Student: The target is adenylate kinase: MNLILMGLPGAGKGTQAEKIIEKYGIPHISTGDMFRAAMKNETELGLKAKSYMDAGELVPDEVTIGIVRDRLSQDDCQNGFLLDGFPRTVAQAEALEDILASLDKKLDYVINIDVPEQLLMDRLTGRRVSPTSGRTYHVIFNPPKVEGICDVDGSELIQRDDDKPETVKKRLEVNQKQAQPLIDFYSEKGYLQNINGDQDISRVFEDINELLKGLSS

The starting binder is: MSKKFVEFLLQLEREEFEVMVELPFEAASSPESVVDNYERMGRDFKEAGNKDRVRLFASVFMEYLSRRKGFSEEQRERARKFTEELLQ

The two are predicted to dock like this:
């Protein structure tokens, strides 16, 4: 069960990843965790990544791709994996196909959690946080008992600058522009599965699970 | 940091940002280099102008610092003073 999970900010990608991992027991592979492991294990590629990180530079694609190859070759990936945060470009997606072919593996699905932009705006801008308790709320999905007031300590809730509408709109535009070529690439290859993310969390997972049941026969 | 790296980090969701900004601290060769990297990265994020991400970055670092041995009190004070300046 070899999966890629895609989705714009606010699409619910992290929540669905947790549910998939819990049900199917496949490793969740994030780019940050791969870099950390490679650096800790002091592999040749891990030491290269370390030098770029220490210098505050992006790790070159050839190093990143090699670290991904090493990660996907490990025994815990024999029954599948869920990739998150890689690939981010068509060049990386092409390299991933070469990696999988070299391991005698193939992608099963690229799952794209598709959510209308206005709903993503609402999800991201609706976040509220207590500056004193750190408790988080959402005006739609997880409201406090009293509007604008923390349930724990009675503090006034604030909207973080990161959640302001202008900031959110720009992030969605940048992320959509970066994601669209990947969506097109995987659609042309026949791997892309669009899942309607404009549903309750459990309904989104039911749709994903219906798709994945076809693989475990 | 390179402009490409700063732009990349600032577009991440908050959880992924927290993971990725910690990696340069883990990559550093010494406690002195950790604090040097913190100050360099902090100046770069502040120049980019996203106040919320600057606060998040500072929070990640100060937690990293608090859970680690091997830093002198001078290094800890240096980090605290820079954090105050960063958050002005």
């Amino acid at each position: 069960m070899n999966l890629i999970l895609m989705g714009l900010p606010g699409a619910g990608k992290g929540t669905q990843a947790e549910k998939i991992i819990e049900k199917y027991g496949i490793p969740h592979i994030s780019t940050g965790d791969m870099f950390r492991a490679a650096m800790k294990n002091e592999t040749e590629l891990g030491l290269k990544a370390k030098s770029y990180m220490d210098a505050g530079e992006l790790v070159p694609d050839e190093v990143t791709i090699g670290i991904v190859r090493d990660r996907l070759s490990q025994d815990d990936c024999q029954n599948g994996f869920l990739l998150d945060g890689f690939p981010r470009t068509v060049a990386q997606a092409e390299a991933l196909e070469d990696i999988l072919a070299s391991l005698d593996k193939k992608l099963d699905y690229v799952i794209n959690i598709d959510v209308p932009e206005q709903l993503l705006m609402d999800r991201l801008t609706g976040r509220r946080v207590s500056p004193t308790s750190g408790r988080t709320y959402h005006v739609i999905f997880n409201p406090p008992k009293v509007e604008g007031i923390c349930d724990v300590d009675g503090s006034e809730l604030i909207q973080r600058d990161d959640d302001k509408p202008e900031t959110v709109k720009k992030r969605l535009e940048v992320n959509q522009k970066q994601a669209q070529p990947l969506i097109d690439f995987y659609s042309e290859k026949g791997y892309l599965q669009n899942i309607n993310g404009d549903q309750d969390i459990s309904r989104v997972f039911e749709d994903i699970n219906e798709l994945l049941k076809g693989l475990s026969s | 940091m390179s402009k490409k790296f700063v732009e990349f980090l600032l577009q991440l969701e908050r959880e992924e940002f927290e993971v990725m900004v910690e990696l340069p601290f883990e990559a550093a060769s010494s406690p002195e280099s950790v604090v040097d990297n913190y100050e360099r990265m902090g100046r770069d994020f502040k120049e980019a102008g996203n106040k919320d991400r600057v606060r998040l970055f500072a929070s990640v670092f100060m937690e990293y610092l608090s859970r680690r041995k091997g830093f002198s009190e001078e290094q800890r004070e240096r980090a605290r003073k820079f954090t105050e300046e960063l958050l002005q």

Tutor: All structures and binding effects here are computed rather than measured.

Student: In the first trial, do the binder edits L12Y, E13N and D52E give better affinity than the parent, our starting design?

Tutor: No, predicted affinity is far poorer. In the parent, E13 rests against target P9, D52 meets target R160 and D161, and L12 grazes the surface. The variant has no reliable pose, so I cannot single out an edit.

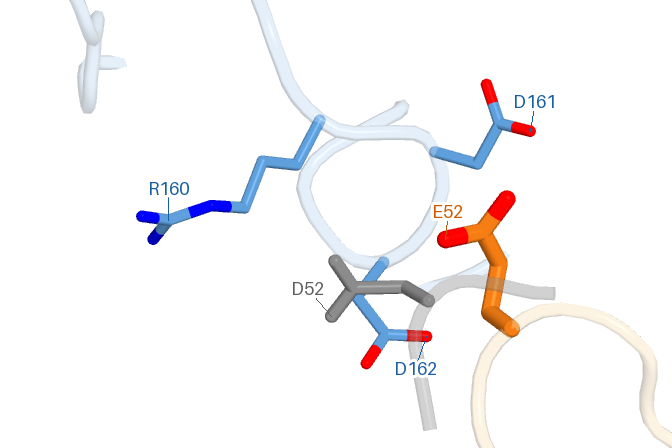
D52E near target R160, D161 and D162, with the old side chain gray, the new one orange and target residues blue. In every panel, a dashed line is a polar contact in that particular model; the text counts only contacts that most of the models share.

Student: Is the E22F version a better binder than the parent?

Tutor: No, it is predicted to be much poorer. E22 forms a salt bridge with target R36, whereas phenylalanine only brushes it. Losing the negative charge probably matters.

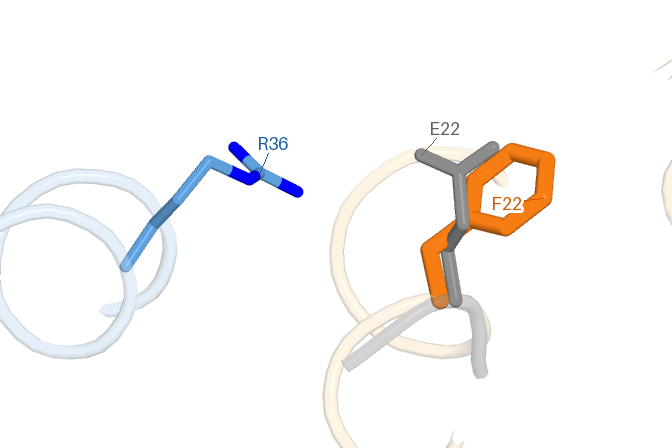
E22F beside target R36.

Student: What outcome is expected from M20F, P24A and N37D?

Tutor: Binding is likely impaired. F20 keeps methionine's contact with target F35 and adds M53, but A24 loses proline's light touch on M53, and D37 loses the hydrogen bond to target D54. The neighboring acids may repel, though the pose also changes, blurring the cause.

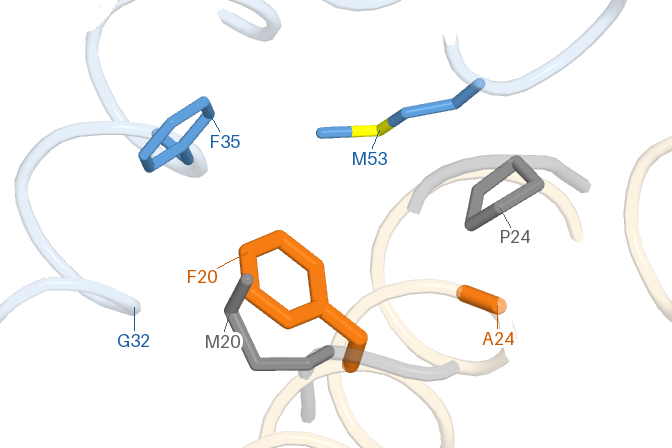
M20F and P24A with target G32, F35 and M53.

Student: Evaluate the effect of L12F.

Tutor: Predicted affinity decreases. Leucine skims target R88 and R171, while the ring settles against R88. Some contacts appear elsewhere, but binder E16 loses its salt bridge to R88, perhaps too high a price.

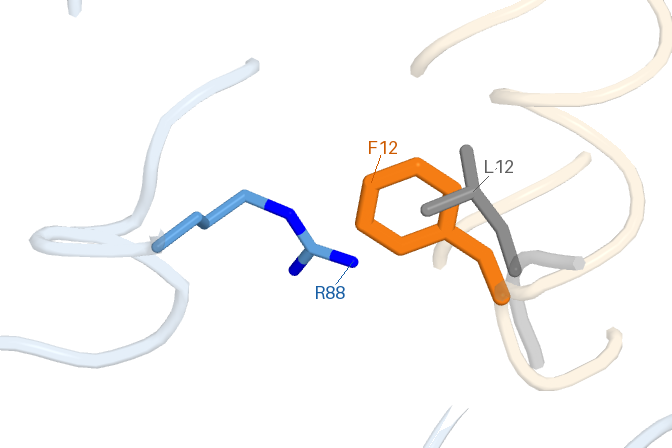
L12F beside target R88.

Student: Does F5L give better affinity?

Tutor: No, predicted affinity is about equal, so the parent stays. Leucine loses target G56 but still covers E57 and L58. A smaller hydrophobic side chain apparently suffices.

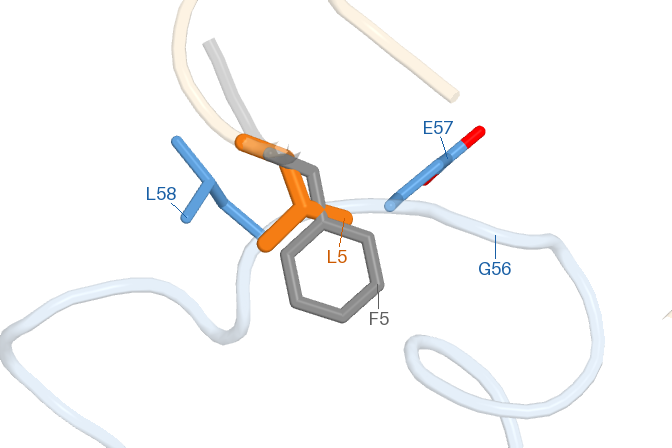
F5L with target G56, E57 and L58.

Student: Is the version with L12F and S33R a better binder?

Tutor: No, they are predicted to be on par, and neither edit is kept. F12 again leans on target R88, and binder E16's bridge disappears. Serine has no steady contact, but R33 forms a salt bridge with target D54 and hydrogen-bonds to its backbone. Since L12F alone is worse, arginine seems to compensate.

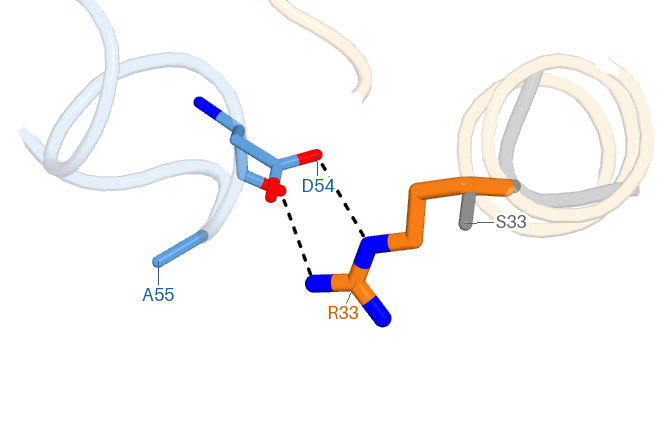
S33R with target D54 and A55.

Student: Report the expected outcome of L23I with A28D.

Tutor: Binding is likely severely impaired, with no dependable pose. L23 nestles among target F35, R36, M39 and M53, while A28 grazes target D54. Isoleucine's branching might fit badly, or aspartate might repel D54. This trial cannot separate them.

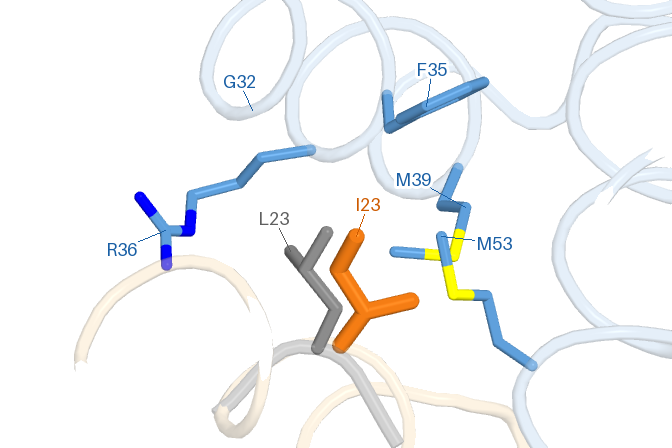
L23I overlaid on the parent's pose, with target G32, F35, R36, M39 and M53.

Student: How does E13P affect affinity?

Tutor: Computed affinity drops sharply. Contact with target P9 vanishes and the pose shifts, breaking binder E16's bridge to target R88 and binder L23's contact with target M39. Proline may constrain this loop in an unsuitable shape.

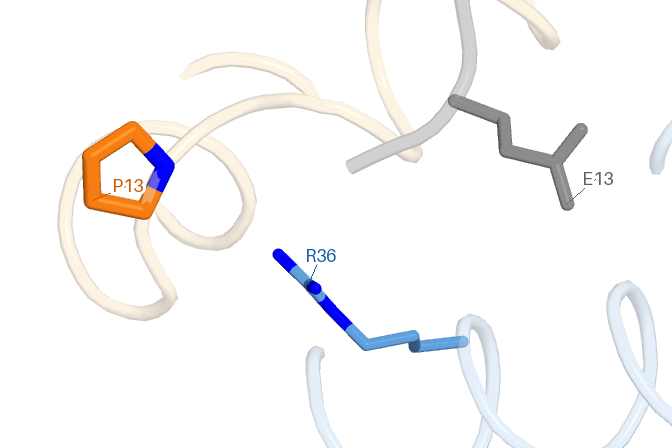
E13P and target R36, with the parent overlaid on the new pose.

Student: Do L12Y and V19Y give better affinity?

Tutor: No, predicted affinity is poorer. Y12 only grazes target R88. Valine sits against target G32, and Y19 adds packing and hydrogen bonds with target D33 and R36. Yet binder E16's bridge is lost, as are the contacts of binder F5 and Q11 with target G56 and V174. Those losses may outweigh the gains.

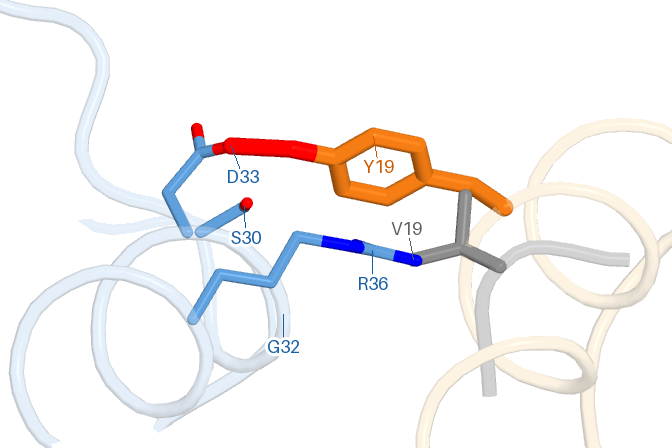
V19Y with target S30, G32, D33 and R36.

Student: Is the E13K, R14K and R53K version a better binder?

Tutor: No, it is predicted to be far poorer, without a credible pose. In the parent, E13 meets target P9, R14 lies against target R160, and R53 pairs with target D162. Reversing the charge at 13 could be unfavorable near the target's arginines, but either other edit could contribute.

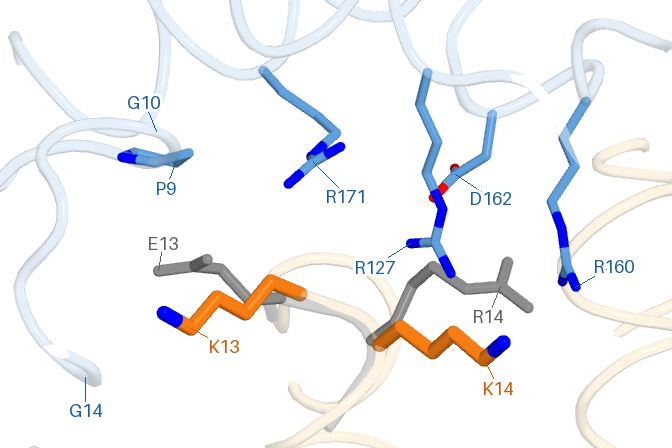
R14K and E13K overlaid on the parent's pose, with target residues including P9, R160, D162 and R171.

Student: What is expected from M1P, L12F and L23M?

Tutor: Binding is likely badly impaired, and no clear pose emerges. M1 only skims target G56, whereas L23 fills the patch around target F35 and M53. L12F is already unfavorable alone, so methionine cannot simply take the blame.

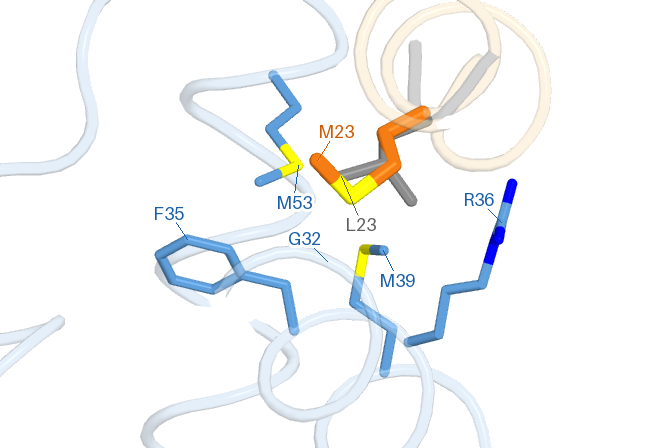
L23M with target G32, F35, R36, M39 and M53.

Student: Evaluate F5Y together with R40L.

Tutor: Predicted affinity falls steeply, and the pose is uncertain. F5 covers target G56, E57 and L58, while R40 hydrogen-bonds to the backbone of target D54. Leucine's side chain cannot make that bond, a plausible but unisolated cause.

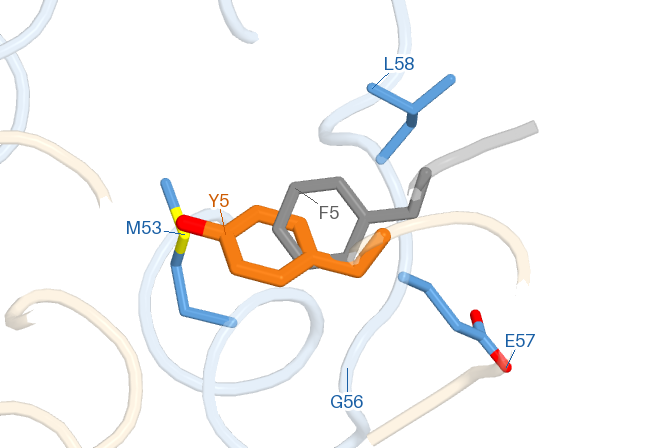
F5Y overlaid on the parent's pose, with target M53, G56, E57 and L58.

Student: Do L12I, V19L and K51R give better affinity?

Tutor: No, predicted affinity is much poorer, with no trustworthy pose. L12 and K51 make only glancing contacts, and V19 sits against target G32. Leucine might crowd that spot, but the contacts do not settle it.

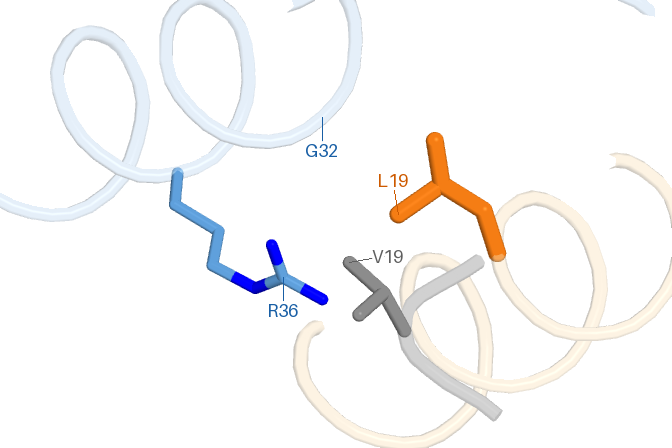
V19L with target G32 and R36.

Student: Is the F5Y, F8W and E26Y version a better binder?

Tutor: No, it is predicted to be poorer. Y5 preserves phenylalanine's contacts. W8 keeps target R88 but loses L58, and Y26 trades a salt bridge with target R36 for faint touches. Either loss could explain it.

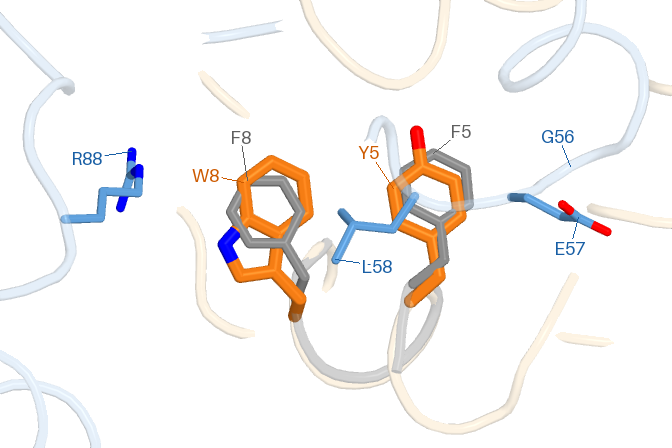
F5Y and F8W with target G56, E57, L58 and R88.

Student: Report the expected outcome of K51R with M62E.

Tutor: Binding is likely improved, and both edits enter the parent. Position 51 only brushes target D161 before and after, and 62 has no steady target contact either way. The contacts leave this gain unexplained.

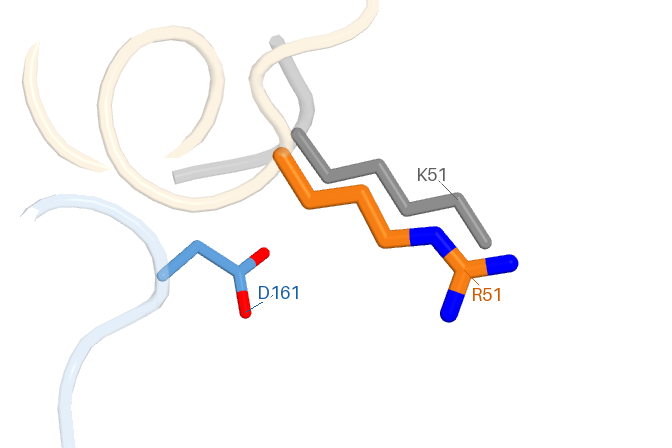
K51R beside target D161.

Student: What do E22A and D52E do to affinity?

Tutor: Predicted affinity decreases against the updated parent. Alanine gives up the salt bridge to target R36, echoing E22F. E52 keeps target R160 and D161 and presses against D162, while binder N50 loses its hydrogen bond to D162. Both edits may contribute.

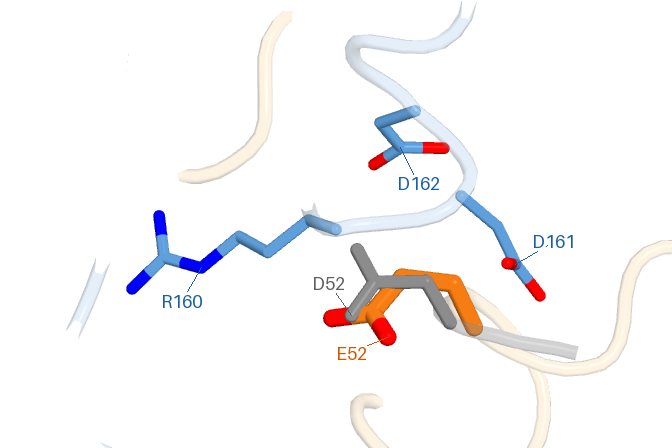
D52E with target R160, D161 and D162.

Student: Does S29K give better affinity?

Tutor: Yes, predicted affinity is better, and K29 joins the parent. Like serine, it only grazes target D54. Relative to the current parent, binder R40 gains a hydrogen bond to D54's backbone, while binder S33 loses one to D54. Extra positive charge near that acid may help.

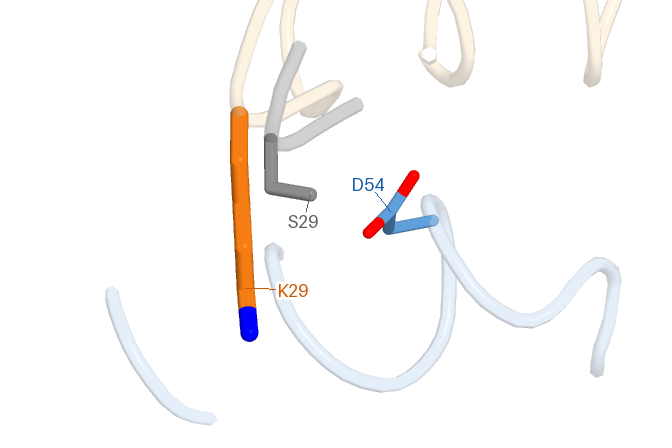
S29K beside target D54.

Student: Is the K4E, S33R and L65M version a better binder?

Tutor: Yes, it is predicted to be better, and all are kept. Position 4 still skims target L58, and 65 still lacks steady target contact. Unlike serine, R33 packs against target D54, forming a salt bridge and a hydrogen bond to its backbone. That makes it the likeliest contributor, though it is not isolated here.

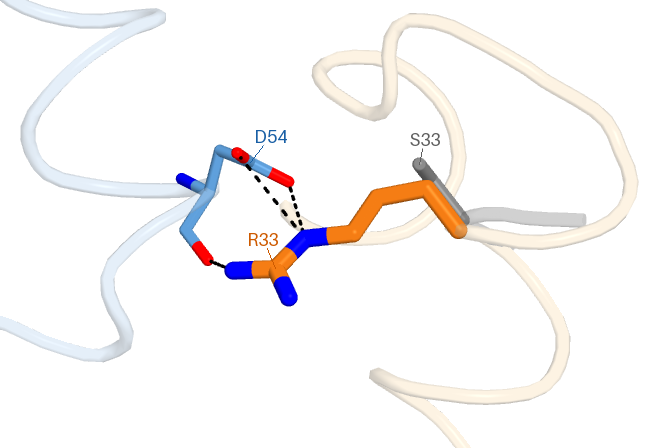
S33R beside target D54.

Student: Which design is best overall?

Tutor: This last one, carrying K4E, S29K, S33R, K51R, M62E and L65M. It has a confidently modelled interface and is predicted to bind far better than the start.

Its sequence is: MSKEFVEFLLQLEREEFEVMVELPFEAAKSPERVVDNYERMGRDFKEAGNRDRVRLFASVFEEYMSRRKGFSEEQRERARKFTEELLQ

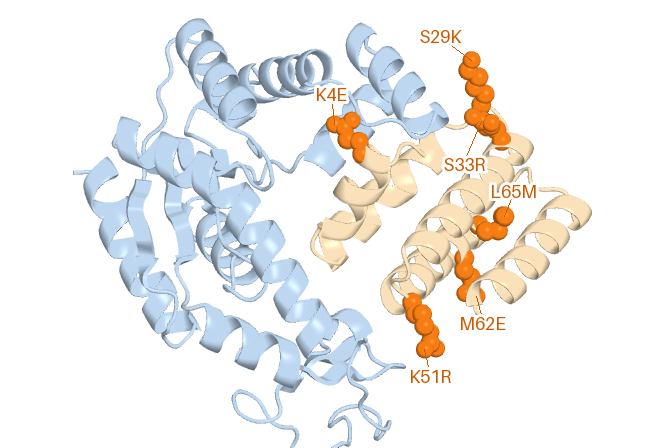
The final complex, with the target pale blue, the binder pale orange and side chains that differ from the start as orange spheres.

Student: What does this target want from a binder?

Tutor: The predictions favor hydrophobic packing flanked by matched charges. Binder M20 and L23 cover the patch around target F35, M39 and M53, and binder F5 and F8 cover target L58, with leucine also acceptable at 5. Acids at binder 22 and 26 meet target R36, and another at 16 meets target R88. Target D54 suits positive charges and hydrogen-bond donors, supplied by binder K29, R33, N37 and R40, while binder R53 pairs with target D162.

The predictions disfavor removing the acid at 22, placing proline at 13, and putting aromatic rings at 12, where they accompany loss of E16's bridge. Replacing binder V19 or L23, or adding acids near target D54, also looks risky, although that evidence comes only from combined edits.